# Stepwise mutation of a nanobody against a bacterial MoaD/ThiS family protein

The target was a bacterial MoaD/ThiS family protein: MKCTIVVELKLFMFLKKHLPKTAAEGKVQLEFEKGATVKDLLSRMGIPVEDDNIIVINGIAYKQNDTTNALELNDGDTIAIFPPIAGGSRLLPDLRR

The starting nanobody, numbered sequentially along its chain, was: QVKLEESGGGSVQAGGSLRLSCAASGHISDDYIMGWFRQVPGKEREGVARILTGVGVTWYADSVRDRFTISQDNAKNTVYLQMNSLKLEDTAIYYCTLADIEDWDDDWGNAVWGQGTQVTVSS

Predicted starting complex, target first:
Amino acid sequence: MKCTIVVELKLFMFLKKHLPKTAAEGKVQLEFEKGATVKDLLSRMGIPVEDDNIIVINGIAYKQNDTTNALELNDGDTIAIFPPIAGGSRLLPDLRR
Amino acid sequence: QVKLEESGGGSVQAGGSLRLSCAASGHISDDYIMGWFRQVPGKEREGVARILTGVGVTWYADSVRDRFTISQDNAKNTVYLQMNSLKLEDTAIYYCTLADIEDWDDDWGNAVWGQGTQVTVSS
Repeated sequence: MKCTIVVELKLFMFLKKHLPKTAAEGKVQLEFEKGATVKDLLSRMGIPVEDDNIIVINGIAYKQNDTTNALELNDGDTIAIFPPIAGGSRLLPDLRR
Repeated sequence: QVKLEESGGGSVQAGGSLRLSCAASGHISDDYIMGWFRQVPGKEREGVARILTGVGVTWYADSVRDRFTISQDNAKNTVYLQMNSLKLEDTAIYYCTLADIEDWDDDWGNAVWGQGTQVTVSS
């Protein structure tokens, strides 16, 4: 009986400091209990939940906030996290509202 | 050591379409931000569109959203800017840019810039 999920996380730029030294290409596989959230992933990695990073889940970009942090993780999810990379707001991704 | 080869500019009537291409060569083993800036003489350069290669996340200036589409080839060495429904105000020199996401900063000071491609839209 499978009670866990596995997700793939890629971190960019200075966020890569949160990865284990064995991670290749900025990536790590993470195992969680079913029902785990983005907040649980951030906490596992030591990324402050109040930061304003960009979180991409299965190709969809979100602003890191309380709504996004509450999203449930699913087995096979691919997640990328990077800091806001556009100077000013003009070239930020189209974030979900 | 990274080199950018730009192509695809030219003249077109308003409402027409053009496709710009930018091919990167050299050592490009990591994720990059590629895209275009444009400059109208006498004005500051403005960002047009970008793509984070590999991940595929895109950004567009509000003035071109829904009219321009940035994409990448399978090898992730070449990006394309499809420019549809062109307007007179799209007339500018378009510069391809490439920045390693790990060296990127807000001023694009570490970016590689192409030589520029003229796009001219006439009525």

Every structure and every effect on binding described here was predicted by computation, and none was measured.

(1) The first step mutated binder glutamate 102 to threonine, in CDR3. Glu102 had formed a salt bridge with target Lys16 and a hydrogen bond to the backbone of target Met13. Predicted binding was weaker, and the starting design remained the incumbent. The variant could not be placed reliably on the target. Threonine, being short and uncharged, probably could not replace the carboxylate.

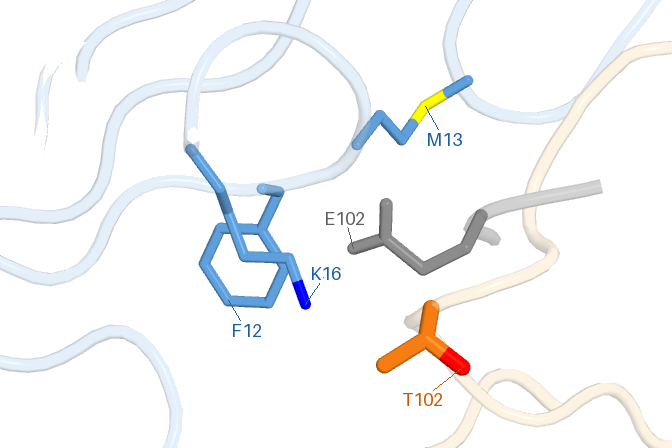
Glutamate 102 to threonine, with the old side chain in gray, the new one in orange, and target Phe12, Met13 and Lys16 in blue. These views use one predicted model apiece and draw its polar contacts as dashes; the discussion ignores those that don't recur across predictions.

(2) Mutating binder isoleucine 101 to alanine trimmed a CDR3 side chain that lay against target Phe12 and Met13. The mutation was predicted to be neutral and was not retained. Ala101 only grazed Met13, while binder Glu102 gained packing against target Lys16. Either the extra bulk of isoleucine contributed little, or the neighboring contact offset its loss.

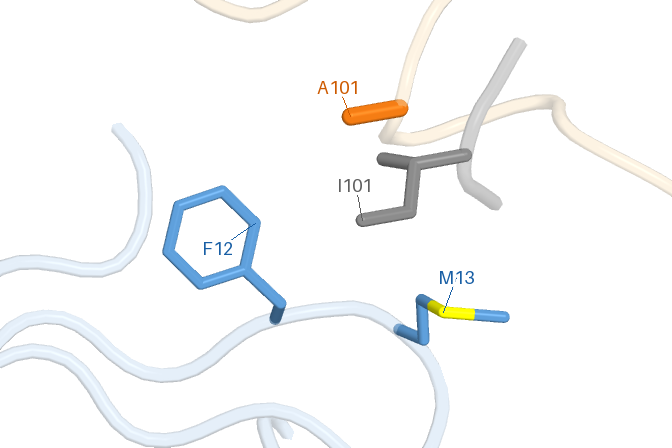
Isoleucine 101 to alanine, beside target Phe12 and Met13.

(3) In CDR1, binder aspartate 31 was changed to valine. Asp31 had paired with the charge of target Lys10 and rested against target Phe12. This was predicted to weaken binding, so the incumbent stood. No dependable arrangement of the complex emerged, but leaving Lys10 without its acidic partner was a plausible cause.

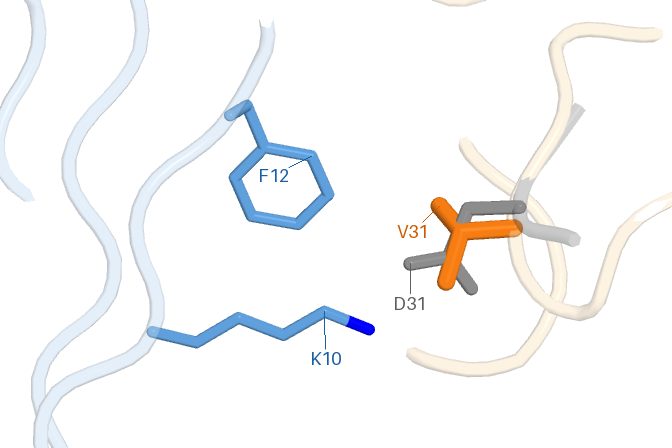
Aspartate 31 to valine, overlaid on the earlier design's pose, with target Lys10 and Phe12.

(4) This step combined binder arginine 50 to proline and valine 55 to alanine, both in CDR2, with glutamate 102 to aspartate. On the target, Arg50 had touched Leu91, Val55 had brushed Phe12, and Glu102 had engaged Met13 and Lys16. The set was predicted to be deleterious and was discarded. Its placement was uncertain. Proline may have distorted the backbone, or aspartate may have lacked reach, but the effects could not be separated.

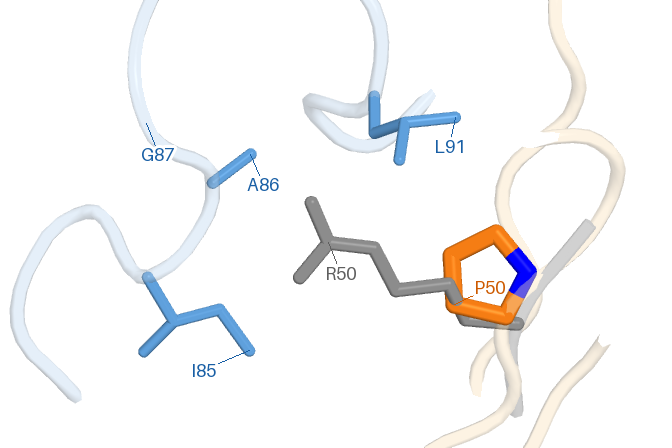
Arginine 50 to proline, overlaid on the earlier design's pose, with target Ile85, Ala86, Gly87 and Leu91.

(5) Binder aspartate 31 to isoleucine, isoleucine 101 to phenylalanine and glutamate 102 to leucine were introduced together. Between them, the original residues had contacted target Lys10, Phe12, Met13 and Lys16. The variant had weaker predicted binding than the incumbent and was set aside. Its contacts could not be assigned with confidence. Removing the acids facing the lysines was a likely cost, although the bulkier phenylalanine may also have contributed.

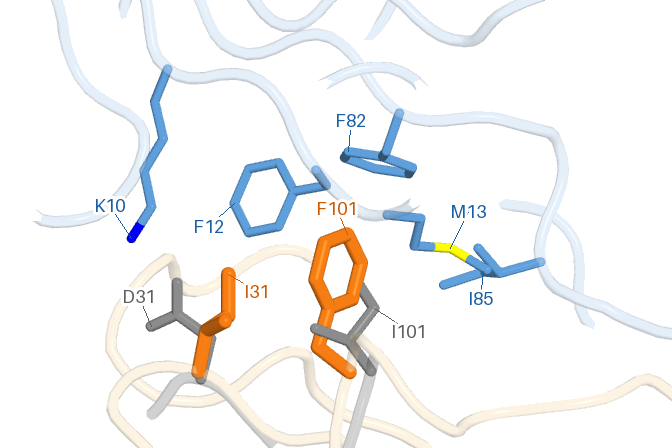
Isoleucine 101 to phenylalanine and aspartate 31 to isoleucine, overlaid on the earlier design's pose, with target Lys10, Phe12, Met13, Phe82 and Ile85.

(6) Binder tryptophan 59 to histidine altered a CDR2 residue nestled among target Phe82, Leu91, Leu92 and Pro93. Binding was predicted to weaken, and Trp59 stayed. The variant yielded no trustworthy model of the complex. The smaller, more polar imidazole presumably could not cover this hydrophobic patch as the indole had.

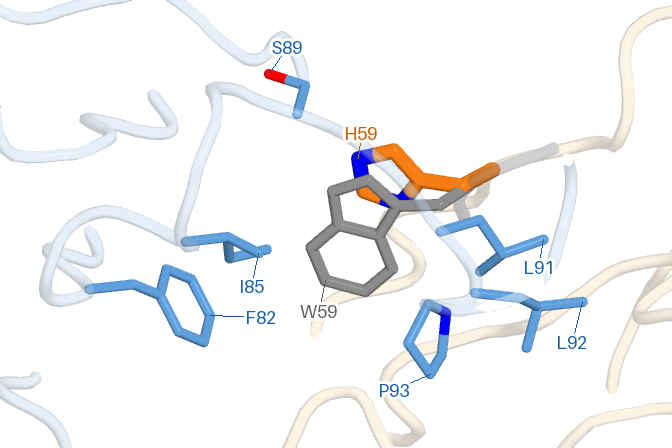
Tryptophan 59 to histidine, among target Phe82, Ile85, Leu91, Leu92 and Pro93.

(7) Binder valine 55 to tryptophan changed a CDR2 residue that had only just reached target Phe12. The mutation was predicted to strengthen binding, and the variant became the incumbent. Trp55 lay across target Phe12, Val56, Ala80 and Phe82, and binder Val57 gained contact with target Ile54. The broad ring probably covered a nonpolar surface on the target's strands that valine had left exposed.

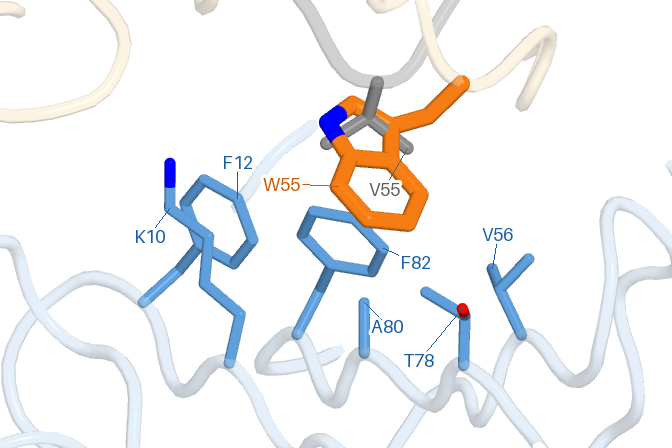
Valine 55 to tryptophan, with target Lys10, Phe12, Val56, Thr78, Ala80 and Phe82.

(8) Binder aspartate 105 to serine removed a charge from a CDR3 position with no persistent target contact. Predicted binding was essentially unchanged, and the incumbent kept Asp105. Serine likewise found no lasting partner, suggesting that this side chain mattered little to the interface.

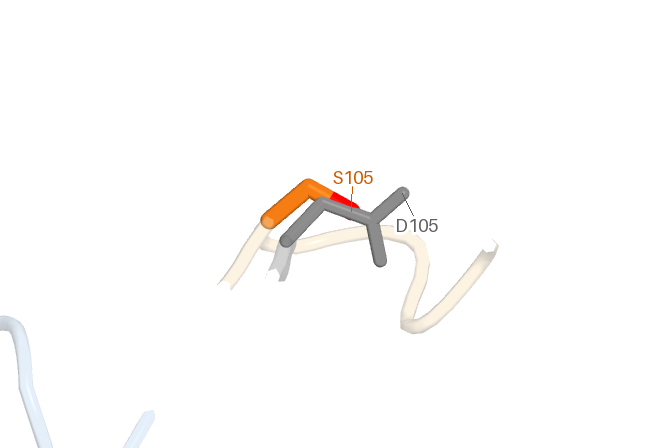
Aspartate 105 to serine, with no target residue near enough to be drawn.

(9) In CDR1, binder isoleucine 33 was mutated to leucine. Ile33 had made only glancing contact with target Ala86. The change was predicted to be beneficial and joined Trp55 in the incumbent. Leu33 now rested against Ala86. Since the two side chains are isomers, the likely explanation was shape, with leucine carrying its branch farther from the backbone.

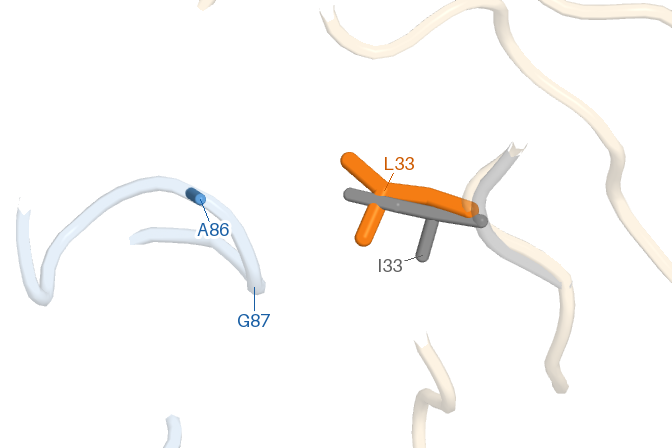
Isoleucine 33 to leucine, beside target Ala86 and Gly87.

(10) Binder leucine 52 to threonine put a smaller, more polar residue at a CDR2 position that leaned on target Phe82. Predicted binding was weaker, and the incumbent was unchanged. Thr52 still touched Phe82, but the binder shifted. Its Trp59 and Ile101 gained contact with target Ile85 and Phe82, respectively, while its Asp31, Leu33 and Trp55 lost their packing against target Phe12, Ala86 and Val56. In this background, the losses apparently outweighed the gains.

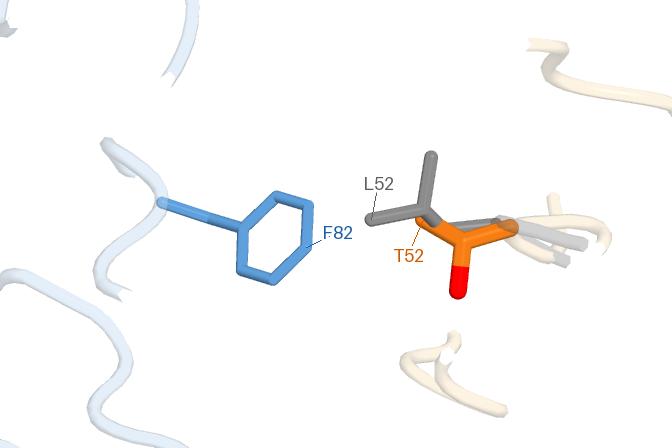
Leucine 52 to threonine, beside target Phe82.

(11) This step joined binder arginine 50 to methionine and leucine 52 to threonine with tryptophan 104 to tyrosine, in CDR3. In the incumbent, Arg50 touched target Gly87 and Leu91, and Leu52 touched target Phe82. Trp104 lay against target Met13, Ile85 and Gly88 and hydrogen-bonded to the Ala86 backbone. Predicted binding was far stronger, and all three mutations were carried forward. The binder settled into a shifted position, with Met50 against target Ile85 and Thr52 only skimming Phe82, while Tyr104 kept the contacts with Met13, Ile85 and Ala86. Framework Phe37 and Gly47 reached target Gly87, the latter through a hydrogen bond between backbones. Binder Leu33 moved from target Ala86 to Met13, and binder Asp31 let go of target Lys10 and Phe12. The new seating may have suited the target loop better, but no single mutation could be credited, and Thr52 alone had been predicted to be deleterious.

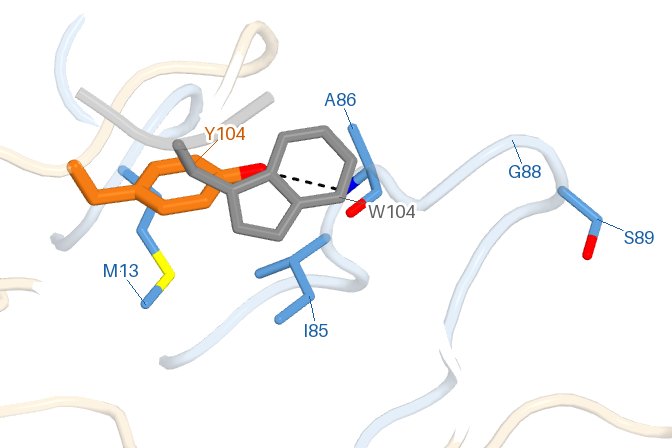
Tryptophan 104 to tyrosine, with target Met13, Ile85, Ala86, Gly88 and Ser89.

(12) Binder leucine 33, glutamate 102 and tryptophan 108 were each mutated to valine. Leu33 had touched target Met13, and Glu102 by now bridged target Lys10 and Lys16. Trp108, in CDR3, had covered target Ile85 and hydrogen-bonded to the Ala86 backbone. The combination was predicted to weaken binding greatly and was rejected. Val33 and Val108 made no stable contact, and binder Tyr104 lost its bond to Ala86. Val102 touched target Phe12 and Lys16 and formed backbone hydrogen bonds with Met13 and Lys16. Binder Asp31 and Asp103 took over the salt bridges, apparently without making up for the combined losses.

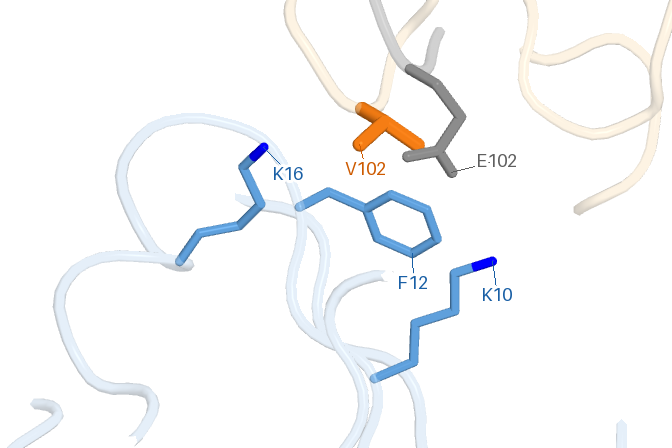
Glutamate 102 to valine, with target Lys10, Phe12 and Lys16.

(13) Binder isoleucine 101 to phenylalanine was then tested alone, at a position still lying against target Phe12 and Met13. It was predicted to be strongly deleterious, and Ile101 was kept. Phe101 preserved those contacts and added target Phe82. Some packing was gained elsewhere, but binder Met50 left target Ile85, binder Trp59 left Met13, and binder Thr58 lost a hydrogen bond to the backbone of target Asp94. Given the earlier tolerance of alanine, the site seemed to have a size limit, beyond which neighboring contacts were disturbed.

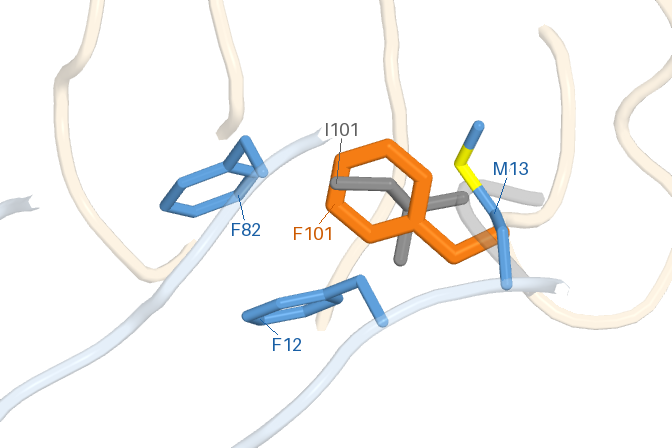
Isoleucine 101 to phenylalanine, with the old binder overlaid on the new pose, beside target Phe12, Met13 and Phe82.

(14) Binder glutamate 102 to valine, made on its own, replaced the partner of target Lys10 and Lys16. Predicted binding was much weaker, so the incumbent stood. Val102 offered only a backbone hydrogen bond to Lys16, and framework Tyr60, Arg65 and Phe68 lost their contacts with target Arg97. The missing salt bridges were the likeliest cause, consistent with the threonine result in step 1.

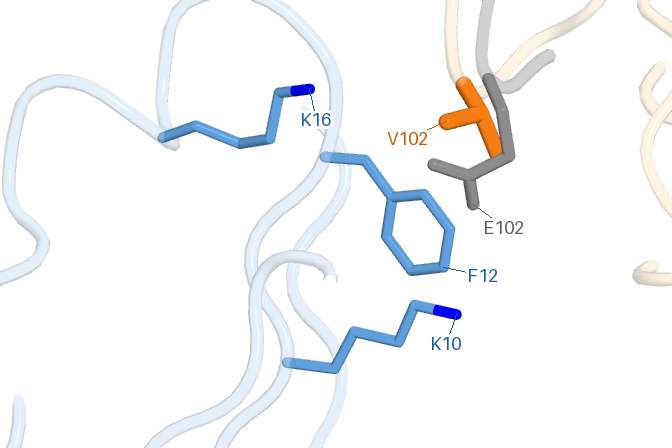
Glutamate 102 to valine, beside target Lys10, Phe12 and Lys16.

(15) Binder valine 57 to isoleucine lengthened a CDR2 side chain that sat against target Ile54 and Phe82. The predicted effect was neutral, and Val57 remained. Ile57 had the same partners, and binder Trp55 regained contact with target Val56. The site seemed to accommodate the extra carbon without profiting from it.

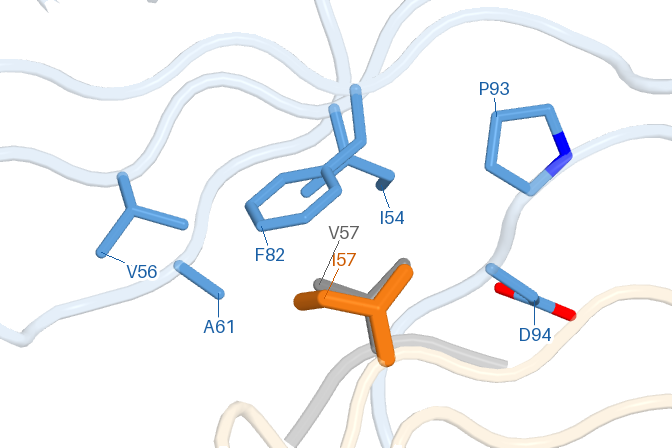
Valine 57 to isoleucine, with target Ile54, Val56, Phe82 and Pro93.

(16) Binder valine 57 to asparagine, tryptophan 59 to phenylalanine and tyrosine 104 to valine were combined. On the target, Val57 had touched Ile54 and Phe82, and Tyr104 had engaged Met13, Ile85 and Ala86. Trp59 had contacted target Met13, Phe82, Pro84, Ile85 and Leu91 through Pro93, and had hydrogen-bonded to the Pro83 backbone. Binding was predicted to weaken sharply, and the variant was dropped. No reliable geometry was obtained. Reduced hydrophobic coverage and the loss of the aromatic residues' hydrogen-bond donors were plausible causes, though each mutation's share was unknown.

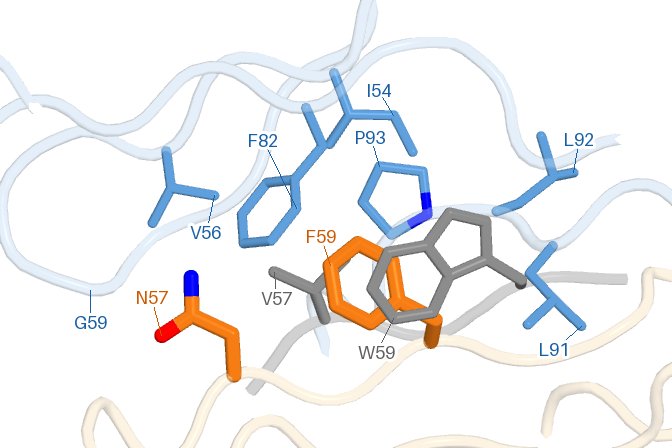
Tryptophan 59 to phenylalanine and valine 57 to asparagine, with target Ile54, Val56, Phe82, Leu91, Leu92 and Pro93.

The best design overall arose in step 11 and differed from the start by Leu33, Met50, Thr52, Trp55 and Tyr104. Its predicted binding was far stronger than that of the starting nanobody, and its interface was modelled with confidence. Its sequence was: QVKLEESGGGSVQAGGSLRLSCAASGHISDDYLMGWFRQVPGKEREGVAMITTGWGVTWYADSVRDRFTISQDNAKNTVYLQMNSLKLEDTAIYYCTLADIEDYDDDWGNAVWGQGTQVTVSS

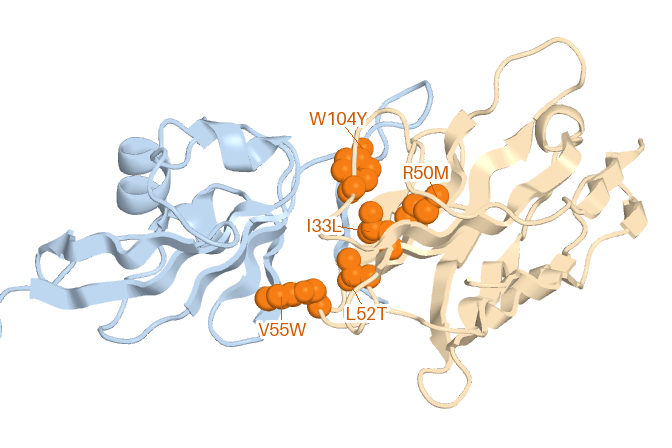
The final complex, with the target in pale blue, the binder in pale orange, and side chains that differ from the start as orange spheres.

Taken together, the predictions favored a binder that covered the target's nonpolar surface with aromatic rings. Binder Trp55 lay over target Phe12, Ala80 and Phe82, while binder Trp59 reached from target Met13 and Phe82 to Pro93. Binder Tyr104 and Trp108 combined packing against target Ile85 with hydrogen bonds to the Ala86 backbone. Around these rings, moderately sized hydrophobic side chains suited binder positions 33, 50, 57 and 101, although Met50, Thr52 and Tyr104 were favored only as a set. Binder position 102 called for glutamate to meet target Lys10 and Lys16, and the framework extended the interface to target Gly87, Asp94 and Arg97.

The predictions disfavored removing an acid that was paired with a target lysine, shrinking the ring at binder position 59, and placing phenylalanine at binder position 101. They also favored judging each mutation in context, since one that weakened predicted binding alone belonged to the combination that strengthened it most.